# Reading the interface of a minibinder for an ImmA/IrrE peptidase

The starting design is an 84-residue minibinder with three helices and a short strand, set against an ImmA/IrrE family metallo-endopeptidase from Apilactobacillus. All structures and changes in binding described here are computed, not measured.

The target sequence, which may be a single domain of the protein: MGIDFKISIVKNLFEGTNKVLGFSDYANSVIKLESNQDKQNKLQTLVHEITHIILWNTGYDDLNANEQLIVAFGNVLYQVLKDNNLSEIVESK

The starting design: MSLREALEELMRRLLAGIEDERLRERVRRAVEEGLRRMESYPDDGTIRIPEPEKPITSPDDQLVFLMGILMLNVRNIIAVVALN

Predicted starting complex, target first:
């Protein structure tokens, strides 16, 4: 059975006592992102949190061979959006 | 450029980075299916992680599944980042 996560943008995000840029709360099925980071960092943080959720669900803990492609996903996505005017893409009707 | 065209460019650039032809073909199929399924889901900011259709038994299986799920969610990822 699949899992759905909601996204919540929050100020001053902590995981326990540690200030973090992203945190996945599995008990409540929510991904939390720190609001005080630029769009490129927010995109990368979100992609990494989704990646962690996927790894958690598959039981695999070794990502070294695949980390380059995951980073590339975030970077290339950001570049494509930048090259094509991000607000136009989001606001297309 | 439409969102679909931008996402097809994303796909092309990601696939160009995979040297192993057999793995590249597997990833291509997964991301194309992810893109197709993304179009049938509401644009509501929800990240959806369906169960894999077959067991994940290798790093290649994991990559194929991961890239497909990332593409499935790409519209909602964009919406969250662009609007916040």
């Amino acid at each position: 059975m699949g899992i759905d996560f909601k996204i919540s943008i929050v100020k001053n995000l902590f995981e326990g006592t540690n200030k973090v840029l992203g945190f996945s709360d599995y008990a409540n099925s929510v991904i939390k992102l720190e609001s005080n980071q630029d769009k490129q960092n927010k995109l990368q943080t979100l992609v990494h949190e989704i990646t962690h959720i996927i790894l958690w669900n598959t039981g695999y803990d070794d990502l070294n061979a695949n980390e380059q492609l995951i980073v590339a996903f975030g970077n290339v996505l950001y570049q494509v959006l930048k090259d094509n005017n991000l607000s136009e893409i989001v606001e297309s009707k | 450029m439409s969102l679909r065209e931008a996402l097809e460019e994303l796909m092309r650039r990601l696939l160009a980075g995979i040297e192993d032809e057999r793995l590249r073909e597997r990833v291509r199929r997964a991301v194309e299916e992810g893109l197709r399924r993304m179009e049938s889901y509401p644009d509501d900011g929800t990240i959806r992680i369906p169960e894999p259709e077959k067991p994940i038994t290798s790093p290649d299986d994991q990559l194929v599944f991961l890239m497909g799920i990332l593409m499935l969610n790409v519209r909602n990822i964009i919406a969250v980042v662009a609007l916040n």

The binder's third helix forms the middle of the interface, laying L66, L70, I77 and I78 against a largely hydrophobic surface that includes target I50, I54, F73 and L77. Alongside it, the first helix brings L10 and L14 to the patch around target F73. The binder's strand pairs with a target strand, I47 and I49 making backbone hydrogen bonds to target F5 and I3. The loop that follows passes over target T58 and Y60.

Each design in this ranked series is built on the current lead, the best design so far, and compared with it.

## 1. E51I

Replacing the binder's loop residue E51 with isoleucine leaves predicted affinity about the same. The glutamate rests against target M1 and hydrogen bonds to its backbone. Isoleucine bonds to M1 through its own backbone, which suggests that the acidic side chain is dispensable. The starting design remains the current lead.

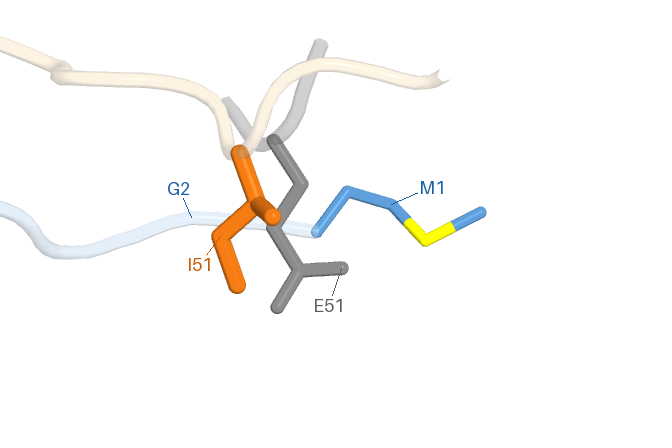
E51I near target M1 and G2, with the old side chain in gray, the new one in orange and target residues in blue. In every panel, a dashed line is a polar contact in that particular model; the text goes by what most predictions agree on, which may be fewer bonds.

## 2. I56F

With I56F, in the loop before the third helix, predicted affinity holds steady. Phenylalanine covers target T58 and Y60, as isoleucine does, and adds a backbone hydrogen bond to Y60, while binder P59 loses its contact there. The larger ring seems only to reshuffle the loop's contacts, and it is not kept.

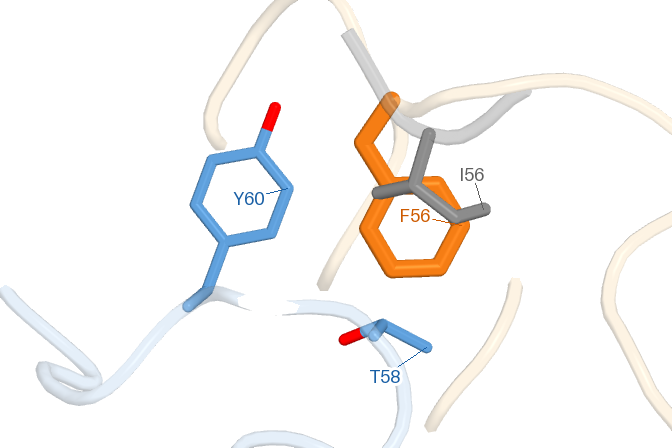
I56F beside target T58 and Y60.

## 3. L63E and M71Q

L63E and M71Q make the third helix more polar, with no real change in predicted affinity. Position 63 stays against target L69 but lets go of N66, and position 71 only grazes target F73 with either side chain. Both appear peripheral enough to accept polar residues. Neither edit is carried forward.

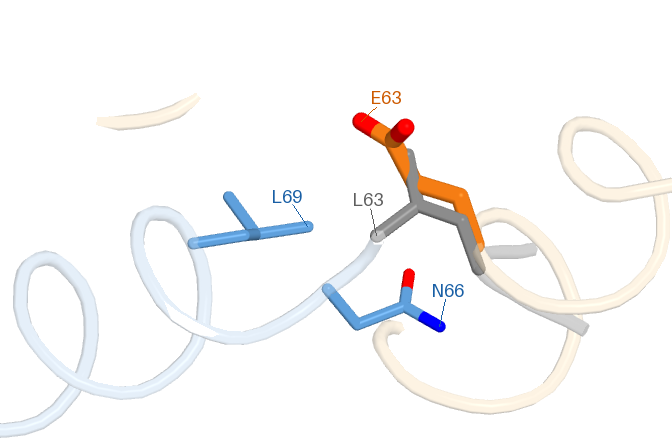
L63E with target N66 and L69.

## 4. L14I and N84D

Predicted affinity stays level when L14I in the first helix is paired with N84D at the binder's C-terminus. Isoleucine preserves the hydrophobic contact with target A72 and F73. Aspartate forms a salt bridge with target K42, replacing asparagine's contact with target I9 and its backbone hydrogen bond to K42. The current lead stands.

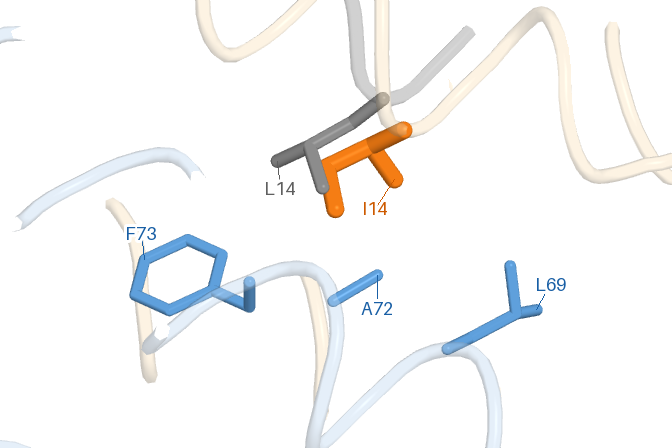
L14I among target L69, A72 and F73.

## 5. P59Q and I78W

This design puts P59Q and I78W into the third helix, and predicted affinity is essentially unchanged. Glutamine touches target Y60 as proline does. Tryptophan reaches beyond target L77 and L81 to V80 and L86, and hydrogen bonds to the backbone of L77. However, the first helix loses contacts with target A72 and F73, possibly offsetting the gain. Both edits are set aside.

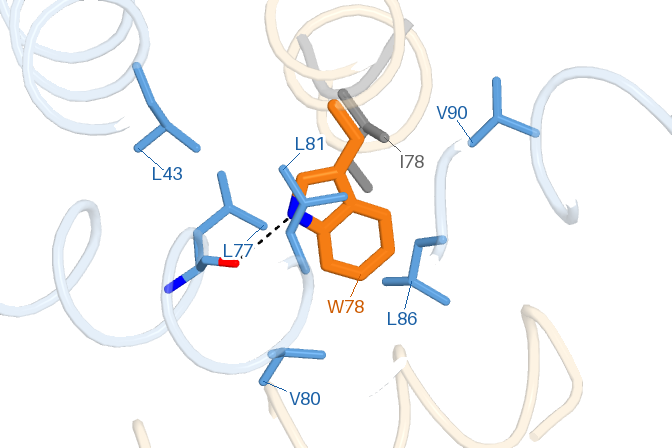
I78W with target L43, L77, V80, L81, L86 and V90.

## 6. N84D

On its own, N84D makes no appreciable difference to predicted affinity. This time the aspartate merely brushes target I9, K39 and K42, without the salt bridge of design 4. Chain ends are often mobile, which may make a charge pair here unreliable. The binder keeps its asparagine.

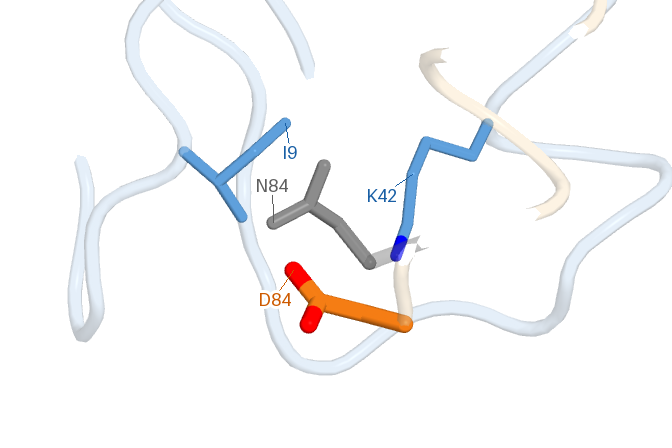
N84D near target I9 and K42.

## 7. I47R and E51S

Combining I47R in the strand with E51S in the next loop makes predicted affinity fall sharply. Binder I47 pairs with the backbone of target F5 and nestles among target I7, I31 and I50, whereas arginine finds no lasting contact. Serine gives up target M1, and the whole binder shifts.

A charge in a hydrophobic pocket is the likelier cause, since position 51 tolerates a change in design 1, but neither edit is tested alone. Both are dropped.

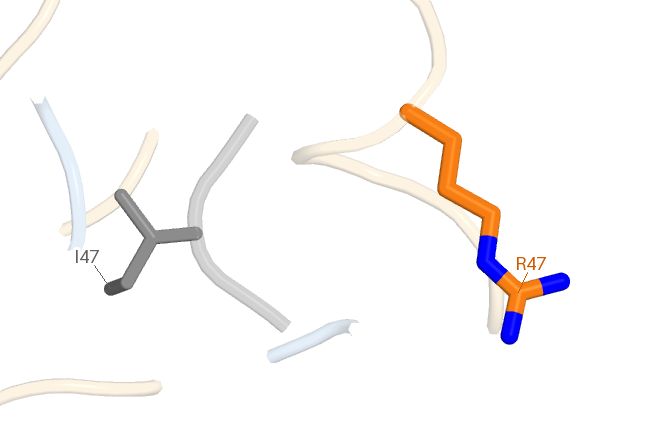
I47R, with the old binder laid onto the new pose and no target residue close enough to draw.

## 8. F65E and L66W

The neighboring third-helix edits F65E and L66W leave predicted affinity roughly where it is. Glutamate abandons phenylalanine's contacts with target I54 and T58. Tryptophan retains leucine's partners, target T51, I54 and I70, adds target L69 and hydrogen bonds to T51. A loss and a gain may be cancelling, and the pair is not adopted.

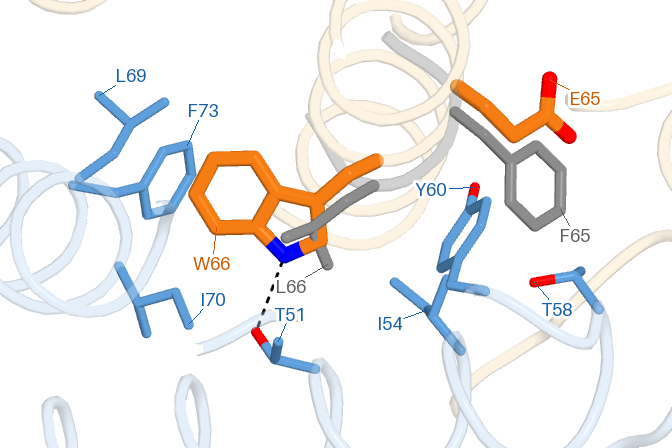
F65E and L66W with target residues including T51, I54, T58, L69 and I70.

## 9. I56L and L83R

Predicted affinity neither rises nor falls noticeably with the loop edits I56L and L83R. Leucine at 56 stays on target T58 but leaves Y60. Binder L83 only skims target V90, so little seems lost when arginine makes no stable contact. The starting design is still the current lead.

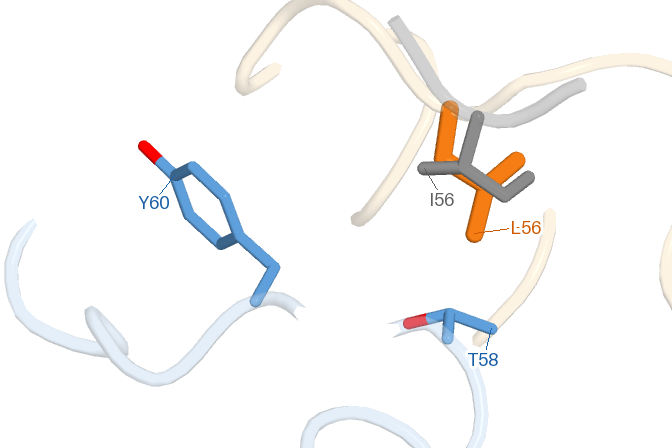
I56L beside target T58 and Y60.

## 10. G45A

G45A adds a methyl group just before the binder's strand, and predicted affinity rises. Glycine hardly reaches target F5 and I7, while alanine forms a backbone hydrogen bond with I7 that extends the strand pairing. Alanine is less flexible and may hold the loop in a suitable shape. Nearby, binder D43 gains a salt bridge with target K93. This design becomes the current lead.

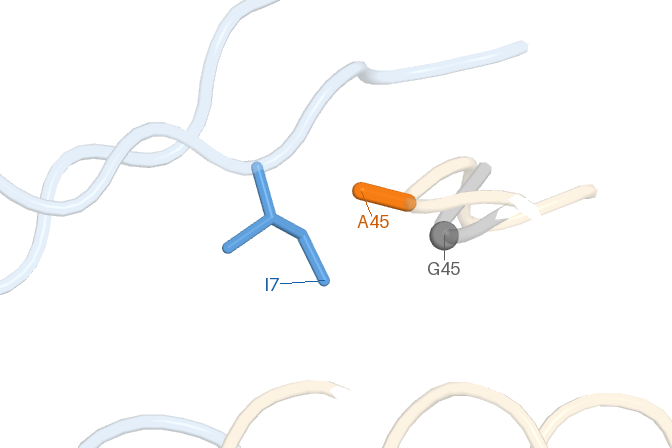
G45A next to target I7.

## 11. A82K

Predicted affinity falls with A82K, at the end of the third helix. In the current lead, alanine sits against target L86. Lysine lies along target V90 and E91 instead, and its binder neighbors V81 and L83 lose contacts too. The charged side chain probably suits the hydrophobic spot at L86 poorly, and the edit is discarded.

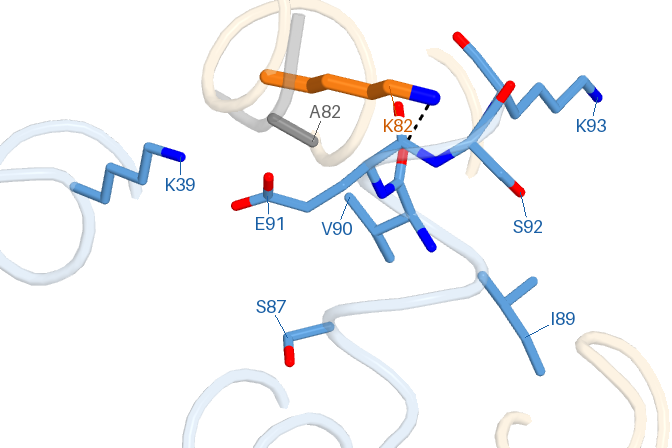
A82K with target residues including K39, V90 and E91.

## 12. I49M

When the strand residue I49 becomes methionine, predicted affinity falls. Methionine still finds hydrophobic company in target I3, I50, I53 and I54, but the backbone pairing with I3 gives way to a hydrogen bond to target D4. Beta-branched residues such as isoleucine favor strands, so the cost may lie in backbone geometry. Isoleucine stays.

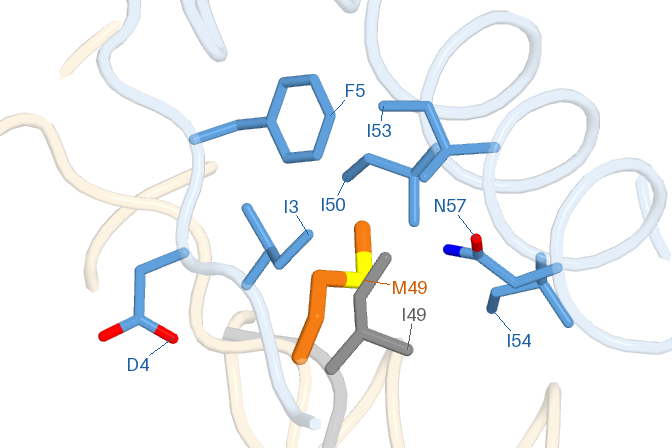
I49M with target residues including I3, D4, I50, I53 and I54.

## 13. I56L

Tried alone on the lead carrying G45A, I56L makes predicted affinity fall. Leucine keeps target T58 but trades packing against Y60 for a backbone hydrogen bond, and binder Q62 loses its bond to target D62. Design 9 also loses the Y60 packing with no net cost, so that change alone does not explain the result. The edit is not kept.

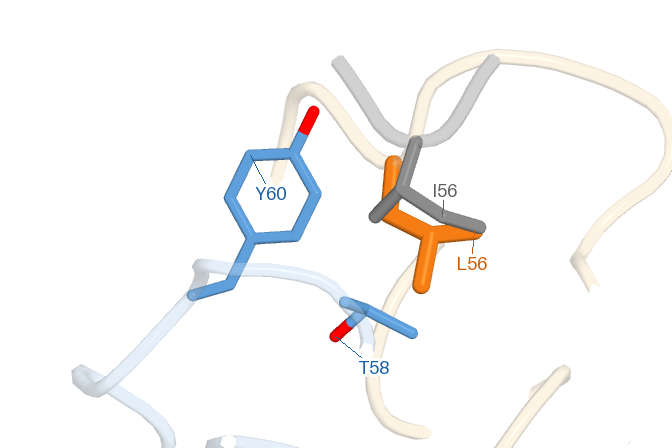
I56L with target T58 and Y60.

## 14. A82F

A82F places an aromatic ring at the end of the third helix, and predicted affinity rises. Where alanine reaches only target L86, phenylalanine also meets target K39, Y78 and L81. It appears to fill a mostly hydrophobic recess that alanine is too small for and lysine does not settle into. The current lead now carries G45A and A82F.

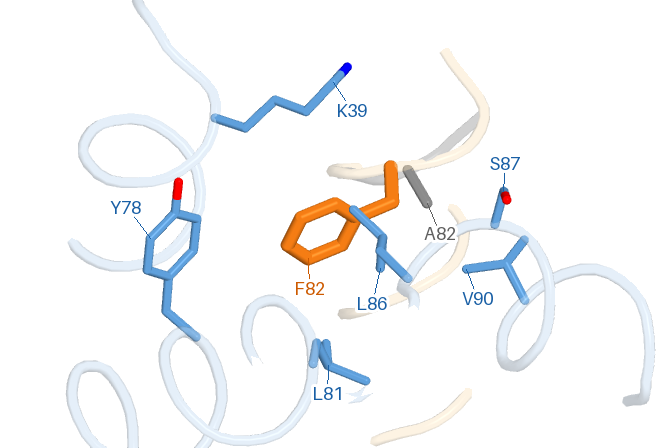
A82F with target residues including K39, Y78, L81 and L86.

## 15. R13K and L14Q

With R13K and L14Q in the first helix, predicted affinity falls steeply. Lysine loses arginine's contacts with target V76 and V80, and glutamine keeps V76 but leaves target A72 and F73. Binder L10 also comes away from target F73 and L77.

Isoleucine is tolerated at 14 in design 4, so a polar amide on this greasy patch is a plausible cause, though R13K may share the blame. Neither edit is retained.

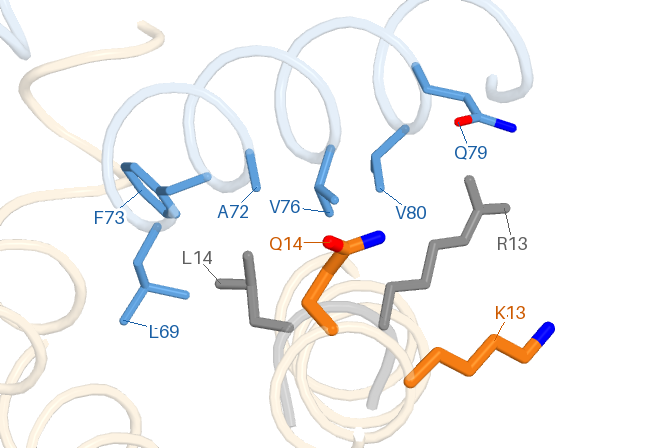
R13K and L14Q with target residues including A72, F73, V76 and V80.

## 16. V31M and I69V

Pairing V31M in the second helix with I69V in the third brings a rise in predicted affinity. Position 31 has no consistent target contact before or after, and position 69 rests on target I54 either way, so the local contacts do not explain the gain. A subtle repacking of the binder is possible, as its D43 and R75 now engage target K93 and its I47 meets target I31. The edits enter the current lead together.

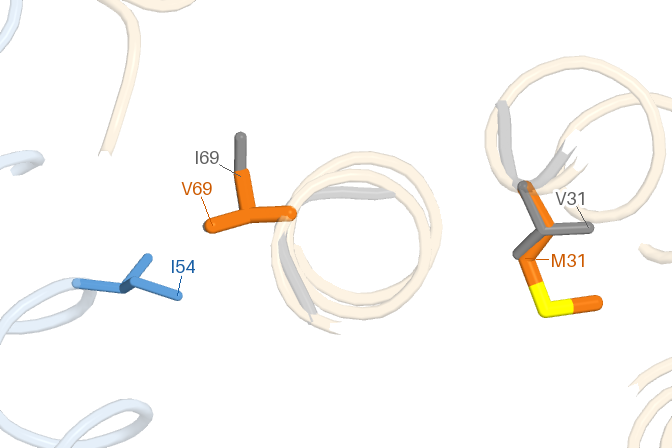
I69V and V31M, shown with target I54.

## 17. I56L and L83P

Predicted affinity falls when I56L is combined with L83P, near the binder's C-terminus. Leucine touches both target T58 and Y60 here, but binder Q62 loses hydrogen bonds to the backbone of target Y60 and D62. Proline gives up the contact with target V90 and only grazes K39. Either edit could be responsible, and both are left behind.

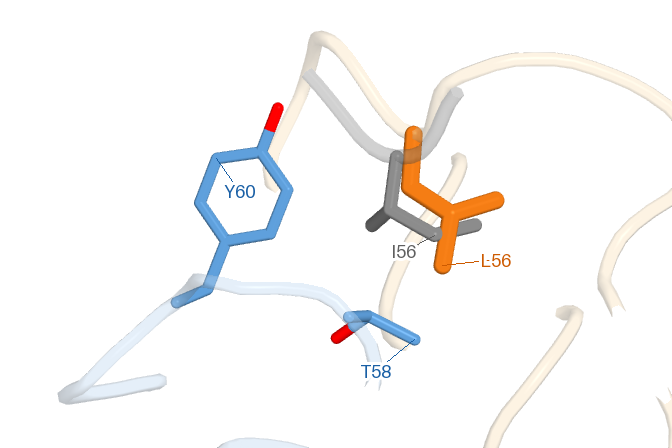
I56L alongside target T58 and Y60.

## 18. L10V

Shortening the first helix's L10 to valine has little effect on predicted affinity. Valine keeps target V76 and L77 and exchanges F73 for target V80. This hydrophobic patch seems broad enough to accommodate either side chain, and the current lead is unchanged.

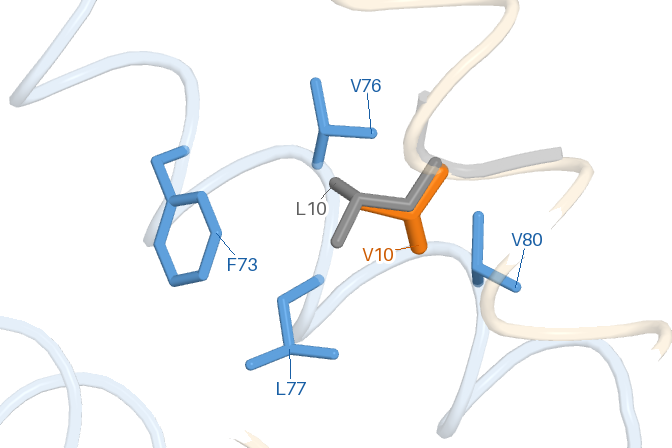
L10V with target F73, V76, L77 and V80.

## The best design

Design 16 is the best of the series, carrying V31M, G45A, I69V and A82F. Its predicted affinity is far above that of the starting design, and its interface is modelled with confidence.

Its sequence: MSLREALEELMRRLLAGIEDERLRERVRRAMEEGLRRMESYPDDATIRIPEPEKPITSPDDQLVFLMGVLMLNVRNIIAVVFLN

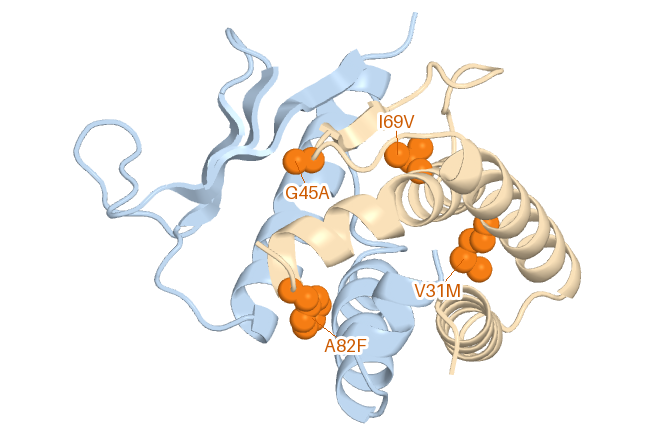
The final complex, with the target in pale blue, the binder in pale orange and side chains that differ from the start as orange spheres.

## What this target wants from a binder

The predictions favor a hydrophobic helical face beside a well-paired strand. On the binder's third helix, L66, L70, V74, I77 and I78 cover the target's nonpolar surface, and position 82 does best with phenylalanine reaching target Y78, L81 and L86. Extra bulk does not always pay, since designs with tryptophan at 66 or 78 only break even. The smaller valine at 69 is favored in combination with methionine at 31.

Along the strand, the predictions favor alanine over glycine at 45 and isoleucine at 47 and 49, which together maintain backbone pairing with target I7, F5 and I3. On the first helix, they favor aliphatic side chains at 10 and 14, with arginine retained at 13. Loop position 56 accepts isoleucine or phenylalanine, while no design with leucine there comes out ahead.

The edits to avoid include lysine at 82, methionine at 49 and I56L with L83P. Polar residues appear tolerable at binder positions 63, 71 and 84, but the largest predicted losses come in designs that put a charged or polar side chain at 47 or 14, where the target presents a hydrophobic surface.